Designing a minibinder against a LEA-2 domain protein

The target was a late embryogenesis abundant protein LEA-2 subgroup domain-containing protein from rosids.

Target sequence: MKIKSPKFRVRSASFSDFEVGNGTSPSFNLDMDVKFGVKNTNFGHFNYEDGIVEFEYRGTRIGQVNVYEARARARSTRKVADSLELTSNGLSANSQSQLASDISSGIIPITSASKLDGKIHLMKVIKKKKFAHMNCTMEIVLATQSVQNIVCK

Starting binder: EFFLEFLSDEELRRFARHFRRDLEEFLRNFYNNEEDEEYEYEEEDLEEYLRGYEEMYLEYLRVVRRRQ

Backbone model:
């Protein structure tokens, strides 16, 4: 029997505040509500420690959120809801030029990444260290103020 | 990958004590999930759990017989 690494992914996201500037000084300040999932395909539960999910725009960190330690049951997905701010304030001049282009096109691509450290517990006898990795891409659609095309690896 | 044959006799007894309990807990959670806002289950989760449970049970019997 093989113990597998759980998966950590963005399931959905929406915005409660949506501020995007264009023209000579492109920018964004977004309040995002996100739903994560910890998918555990093992026959024992996954206990994981506190973690951080980081969001990036073309390699620049634009926001992060803490995820508290918890348990994901055997053969289930544990759902986790959170909120965070995404901001363009730290973008370099080069990244700002890319942002102007993305705003003009109507779609801002972003990524999320994380690693949850934990252990799989099986039958009160077996404990194995495993990590749940997140690597997702998604698109912010300006016209609808929404997130689409969430793809996690 | 792990194998039950590497467990000590004490660990194997602990495995056996929890084996049915874990199945009952999974079935309870799976069939009562409609009111559980923290978890999501797919139909394949039941099928895969039961297959894995059977596989573990057969391996357990094999190891016990070998140690007798």
């Amino acid at each position: 029997m093989k113990i597998k690494s759980p998966k950590f992914r963005v399931r959905s996201a929406s915005f409660s505040d949506f501020e995007v500037g264009n023209g000579t000084s492109p920018s964004f300040n977004l309040d995002m509500d996100v739903k994560f999932g910890v998918k555990n395909t093992n026959f024992g539960h996954f206990n994981y420690e506190d973690g951080i999910v980081e969001f990036e725009y073309r390699g620049t960190r634009i926001g992060q959120v803490n995820v508290y330690e918890a348990r994901a049951r055997a053969r289930s997905t544990r759902k986790v809801a959170d909120s965070l701010e995404l901001t363009s304030n730290g973008l370099s001049a080069n990244s700002q030029s890319q942002l102007a282009s993305d705003i003009s096109s109507g779609i801002i691509p972003i990524t999320s990444a994380s690693k949850l450290d934990g252990k799989i517990h099986l039958m009160k006898v077996i404990k194995k260290k495993k990590f749940a990795h997140m690597n997702c891409t998604m698109e912010i659609v300006l016209a609808t103020q929404s997130v689409q095309n969430i793809v996690c690896k | 990958e792990f194998f039950l044959e590497f467990l000590s006799d004490e660990e194997l007894r602990r495995f056996a004590r929890h084996f049915r309990r874990d199945l009952e807990e999974f079935l309870r959670n799976f069939y009562n999930n409609e009111e559980d806002e923290e978890y999501e289950y797919e139909e394949e989760d039941l099928e895969e759990y039961l297959r894995g449970y059977e596989e573990m049970y057969l391996e357990y019997l094999r190891v016990v017989r070998r140690r007798q």

All structures and outcomes here were computed predictions, and no binding was measured in the laboratory.

The first variant changed H18L and F19Y in the binder's first helix. It was far inferior by the score to the starting design, which remained the template, the best design so far. Histidine had rested against the target's M123 and K124, whereas leucine only grazed M123. Tyrosine kept position 19 on M123, but the binder's L7 and E11 lost the target's V125.

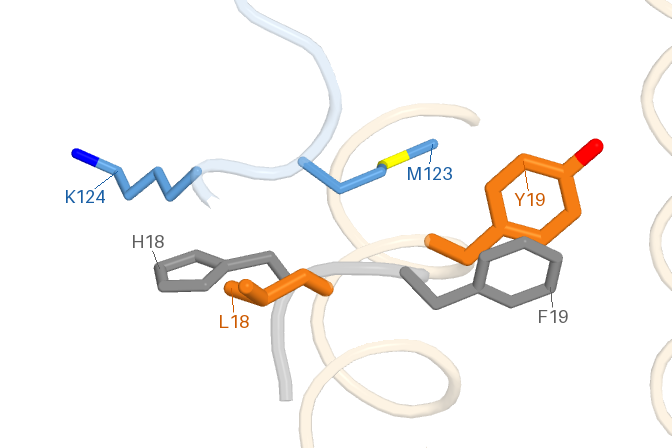
H18L and F19Y beside the target's M123 and K124, with old side chains gray, new ones orange and target residues blue. In every panel, a dashed line is a polar contact in that particular model; only those that persist from model to model count as bonds in the text.

F2R, F19L, E48M and G52D together scored about level with the template and were not kept. Arginine gave up the hydrophobic contacts of F2 with the target's I3, L122 and I126. Meanwhile L19 reached the target's F43, D52 settled against its M1 and F43, and M48 stayed on its R75. Gains and losses may have cancelled.

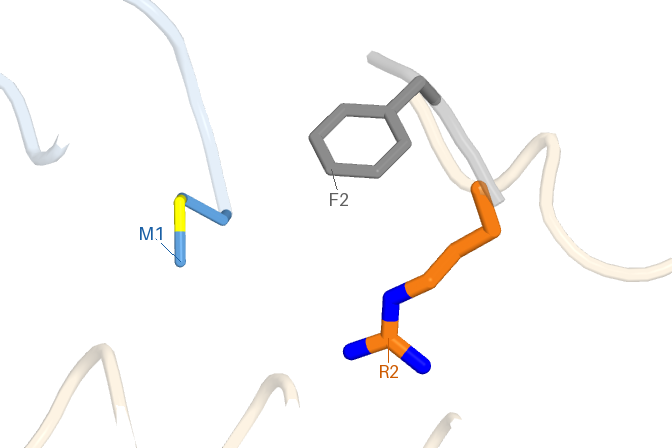
F2R near the target's M1, with the old binder laid onto the new pose.

The variant with L7W and E11H was inferior by the score. Both positions still touched the target's V125, and the larger tryptophan also reached its I126, so the contacts did not explain the decline.

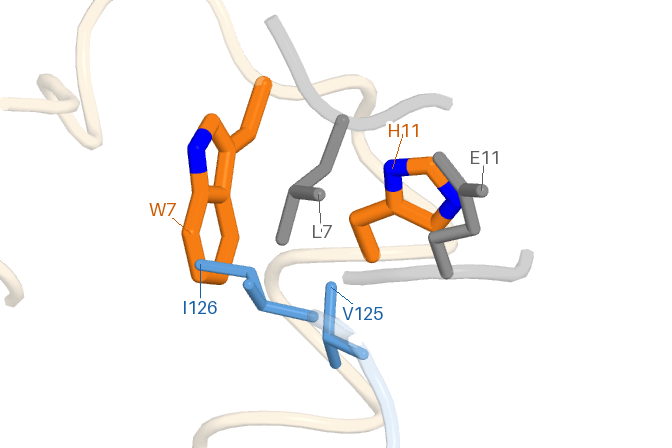
L7W and E11H with the target's V125 and I126.

Combining H18Y, D22I, F26M and E40K gave a far inferior score, and the binder could not be placed with confidence. In the template, H18 and D22 had touched the target's M123, F26 its R75, and E40 had formed a salt bridge with its R11. A lysine facing that arginine would be repelled, one plausible cause among several.

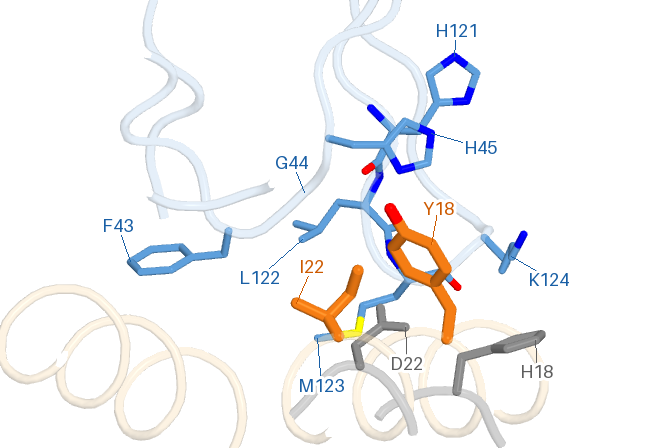
H18Y and D22I, laid onto the earlier pose, near the target's M123 and K124.

F15V, H18N, E48M and G52D made a variant that was superior by the score, and it became the template. V15 touched the target's V125 as well as M123. N18 kept the histidine's contacts and added a hydrogen bond to the backbone of M123, a role well suited to a small amide. In the second helix, M48 lay along the target's R75, and D52 met its M1 and F43, which glycine had scarcely reached. No single change could be credited.

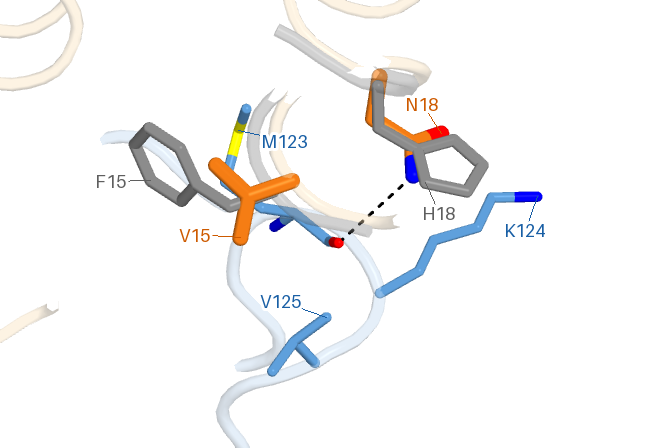
H18N and F15V against the target's M123, K124 and V125.

Against this template, L4Y, V15T, D36N and M56E proved inferior by the score. Y4 gained packing on the target's I126, but the more polar T15 lost M123 and hardly met V125. Neutral N36 gave up the salt bridge to the target's R73, while E56 put a charge against its hydrophobic M1 and F43. Any of the last three might have been costly.

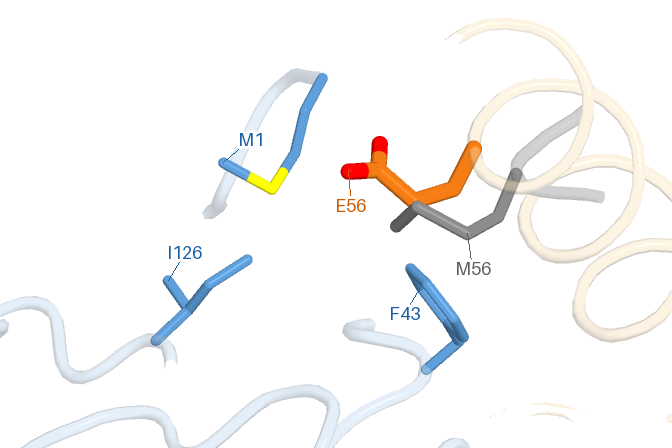
M56E with the target's M1, F43 and I126.

The score for F26W, M48E, Y53F and M56E was far inferior, with no reliable pose. The binder's F26 and M48 had covered the target's R75, and Y53 and M56 its F43. Glutamate at 56 may again have suited that nonpolar surface poorly, although the other changes could have contributed.

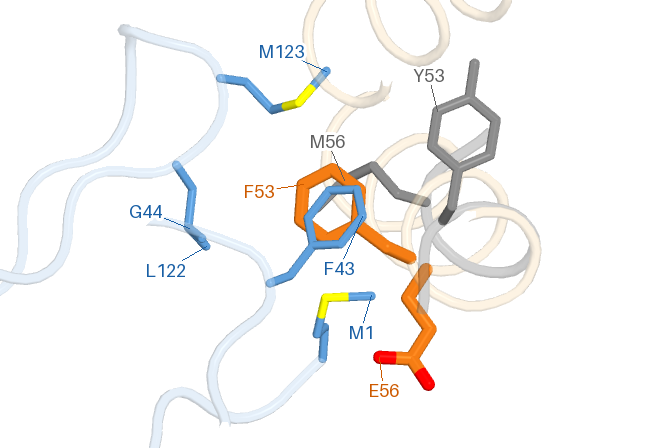
M56E and Y53F, laid onto the earlier pose, near the target's M1, F43 and M123.

F3L with E38D left the score essentially unchanged, and the template stayed. Leucine merely brushed the target's M1, where phenylalanine had made no lasting contact. In the binder's long loop, D38 preserved both the salt bridge to the target's R78 and the backbone pairing with its K79, suggesting that either acid served. The binder's Y39 lost its hydrogen bond to R78 without evident cost.

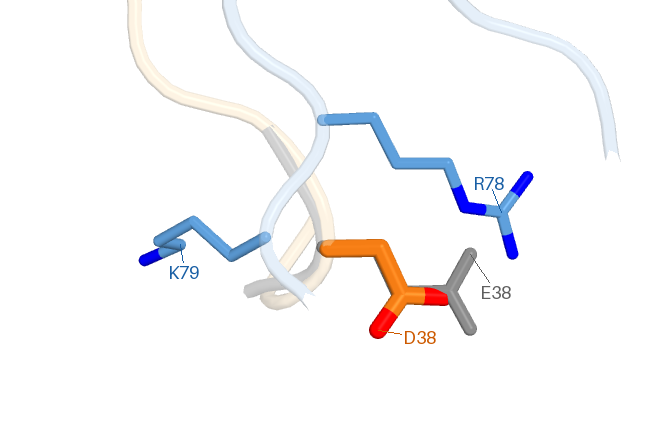
E38D beside the target's R78 and K79.

With Y39L and D45N, the variant was far inferior by the score. Y39 had lain across the target's A72, R73 and R78 and hydrogen-bonded to the backbone of R71, whereas leucine only skimmed T77. N45 traded a salt bridge with the target's R75 for a hydrogen bond to its backbone. The binder's D36 and E42 lost their salt bridges too, suggesting that the loop as a whole had been disturbed.

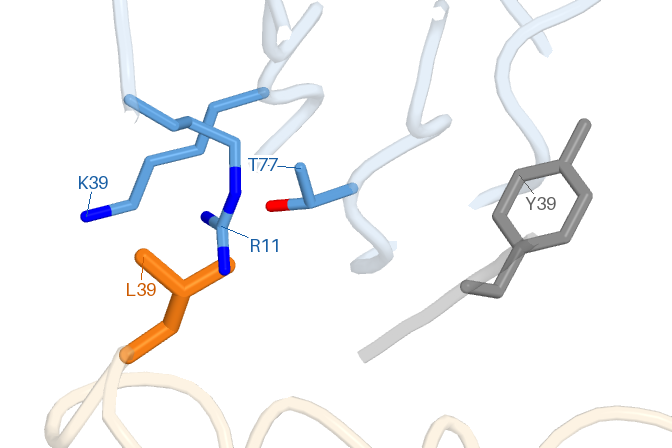
Y39L with the target's R11, K39 and T77, the old binder laid onto the new pose.

Y39F and D52G also came out far inferior by the score. Phenylalanine still packed against the target's R73 and R78, but without a hydroxyl it made neither of the tyrosine's hydrogen bonds. Glycine at 52 withdrew from the target's M1 and almost entirely from F43. The lost bond to the R71 backbone and the lost packing at 52 were both credible causes.

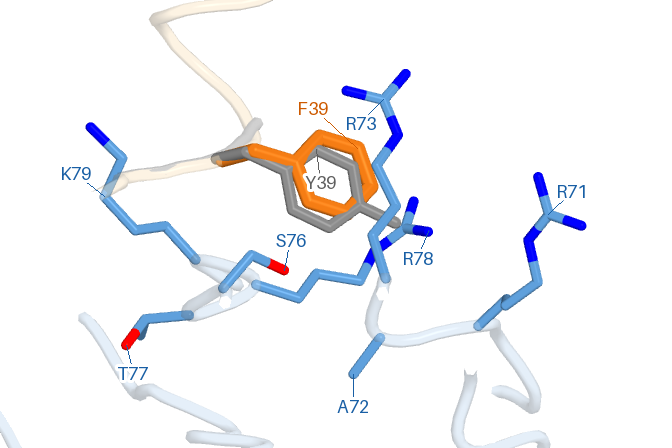
Y39F against the target's R71 to R73 and S76 to K79.

Next came M48Y and M56N, far inferior by the score. Tyrosine left the target's R75 and hydrogen-bonded to its K4 instead, while the shorter, polar N56 kept M1 but lost F43. The binder's D45 also stopped packing on R75. The two methionines had probably helped seat the second helix.

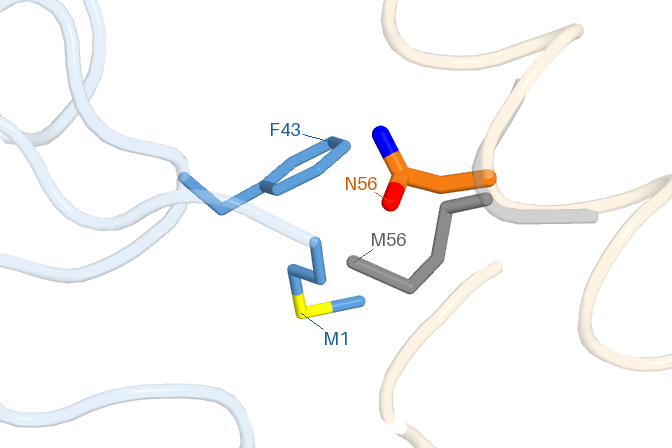
M56N near the target's M1 and F43, with the old binder laid onto the new pose.

Four loop changes, E37W, E38R, Y41H and E42K, yielded a far inferior score and no trustworthy placement. E38 and E42 had paired with the target's R78 and K39, E37 had bonded through its backbone to K79, and Y41 had rested on R75 and S76. Removing three acids and adding two bases probably set the loop against this positively charged surface.

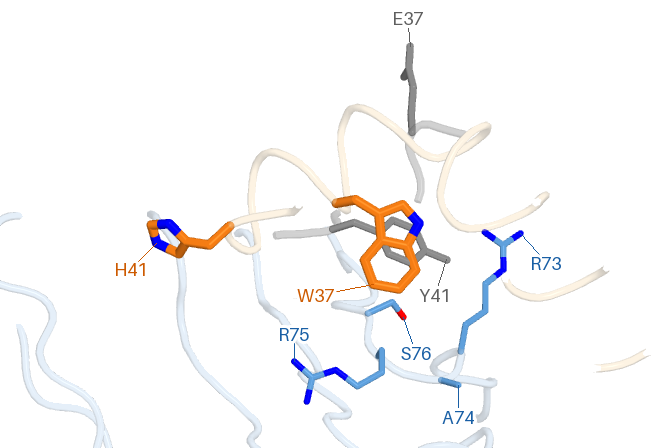
Y41H and E37W, laid onto the earlier pose, near the target's R73 to S76.

The variant bearing F2Y, L4I, F26V and Y39M was far inferior by the score, and its pose was uncertain. L4 had contributed little, but the three aromatic residues had each engaged the target: F2 at its hydrophobic patch, F26 at R75 and Y39 around R73. Methionine could not supply the tyrosine's hydroxyl, though that loss was not isolated.

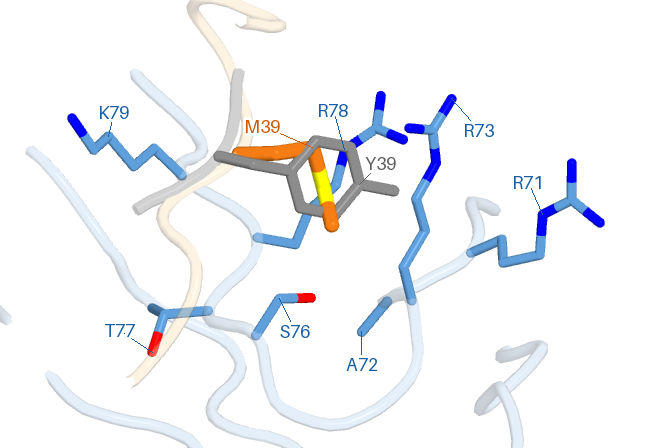
Y39M with the target's R71 to R73 and S76 to K79.

F2W, L7G, F26L and Y53R were likewise far inferior by the score, leaving no dependable pose to inspect. Glycine removed the side chain that had touched the target's V125, leucine replaced the ring on its R75, and arginine brought charge to a position beside its F43. Their effects could not be separated from that of the bulkier W2.

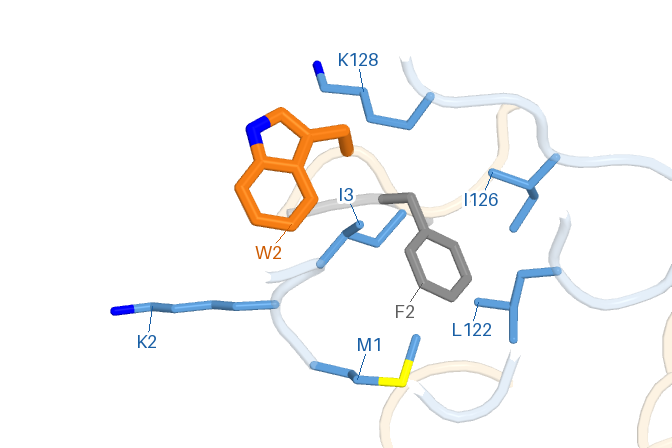
F2W near the target's M1, I3, L122 and I126.

For F26T, D36E, E40I and M56L, the score was far inferior. T26 no longer held the target's R75, and E36, despite keeping its charge, lost the salt bridge to R73. I40 retained the backbone pairing with the target's T77 but could not form a salt bridge with R11. L56 kept the target's M1 and F43 and added M123.

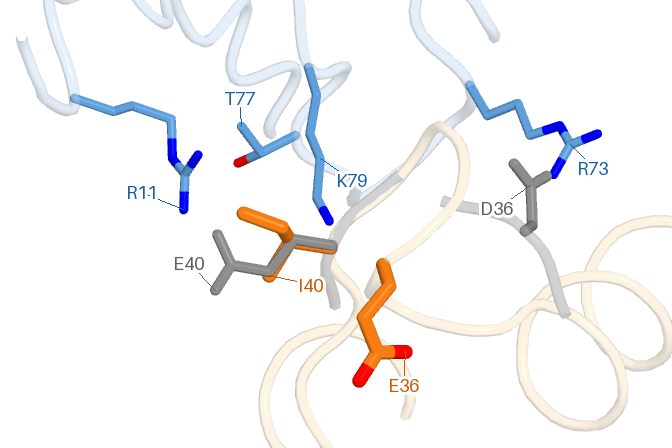
E40I and D36E with the target's R11, R73, T77 and K79.

E11Q and M56L scored about the same as the template, which was retained. Q11 stayed on the target's V125, and L56 again touched its M1, F43 and M123. Leucine thus seemed an acceptable hydrophobic substitute, pointing to positions 26, 36 or 40 for the previous variant's decline.

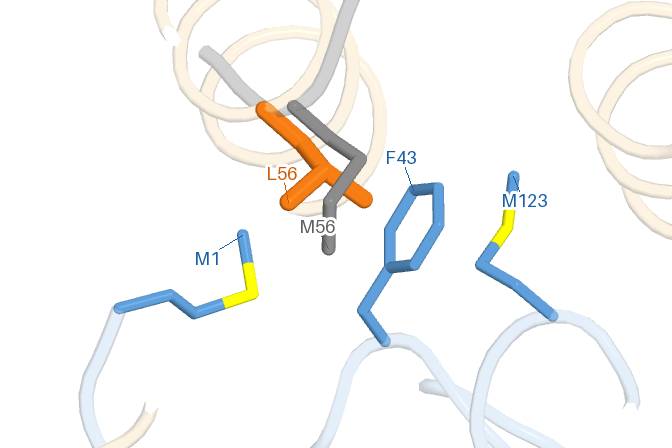
M56L against the target's M1, F43 and M123.

F2R and F19L, tried on this template, were superior by the score and were carried forward. R2 made no persistent contact, but the neighboring F3 took over the target's M1, I3 and I126, so a phenylalanine still covered that patch. L19 touched the target's F43 as well as M123. This design differed from the second variant only by F15V and H18N, which implied that this pair helped in the presence of the other four changes.

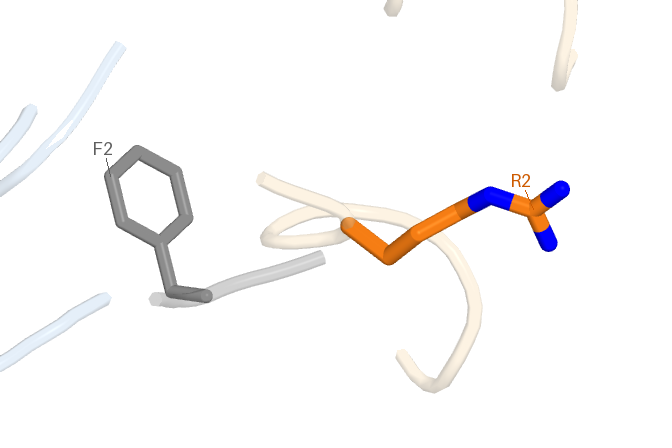
F2R, with the old binder laid onto the new pose and no target residue near enough to draw.

V15F with E37P was inferior by the score to the new template. Phenylalanine at 15 touched the target's M123 instead of V125, and the binder's F3 lost the target's M1 and I3. P37 gained a backbone hydrogen bond to the target's K79. The larger ring may have unsettled nearby packing, but proline's effect was not tested separately.

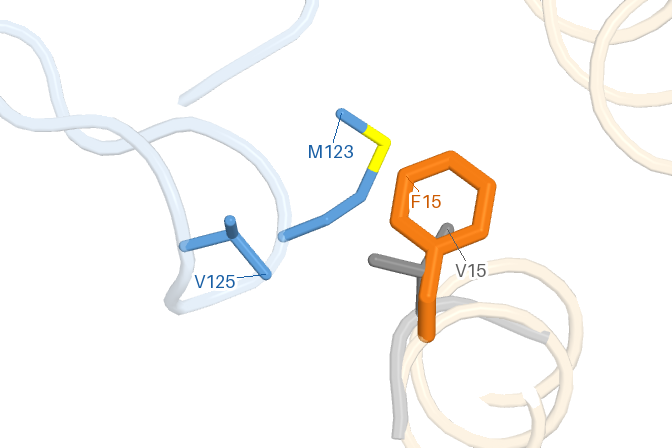
V15F beside the target's M123 and V125.

D52Y and Y53W produced a variant inferior by the score. Y52 added the target's L122 to its contacts with M1 and F43, but W53 and the binder's L19 both lost F43. Two enlarged neighbors may have crowded this part of the interface.

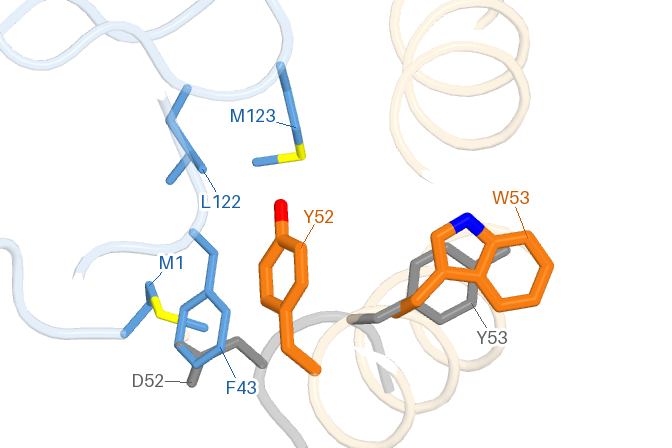
D52Y and Y53W with the target's M1, F43, L122 and M123.

The best design overall carried F2R, F15V, H18N, F19L, E48M and G52D. It was superior by the score to the start, and its interface was predicted with confidence.

Final binder: ERFLEFLSDEELRRVARNLRRDLEEFLRNFYNNEEDEEYEYEEEDLEMYLRDYEEMYLEYLRVVRRRQ

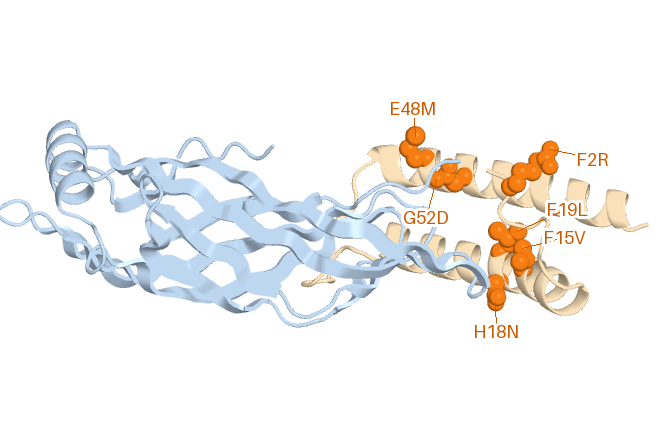
The final complex, with the target pale blue, the binder pale orange and side chains that differ from the start as orange spheres.

The predictions favored a binder that served two surfaces. Against the target's basic face, they favored acids at binder positions 36, 38, 40, 42 and 45, paired respectively with R73, R78, R11, K39 and R75, along with backbone pairing to T77 and K79. They also favored tyrosine at binder position 39, bonded to the target's R71 backbone, and F26 and M48 on the target's R75. Every variant that replaced Y39 or F26 was far inferior, though always with other changes present.

On the target's hydrophobic patch of M1, I3, F43, L122, M123, V125 and I126, the predictions favored a phenylalanine near the binder's N-terminus, modest nonpolar side chains at 7, 15 and 19, and methionine or leucine at 56. Asparagine at 18, aspartate at 52 and tyrosine at 53 completed the preferred set. They disfavored positive charge or lost salt bridges in the binder's acidic loop, polar residues at 56, and combinations that added bulky rings at 7, 15, 52 or 53. Since changes were always made in groups, these preferences remained inferences.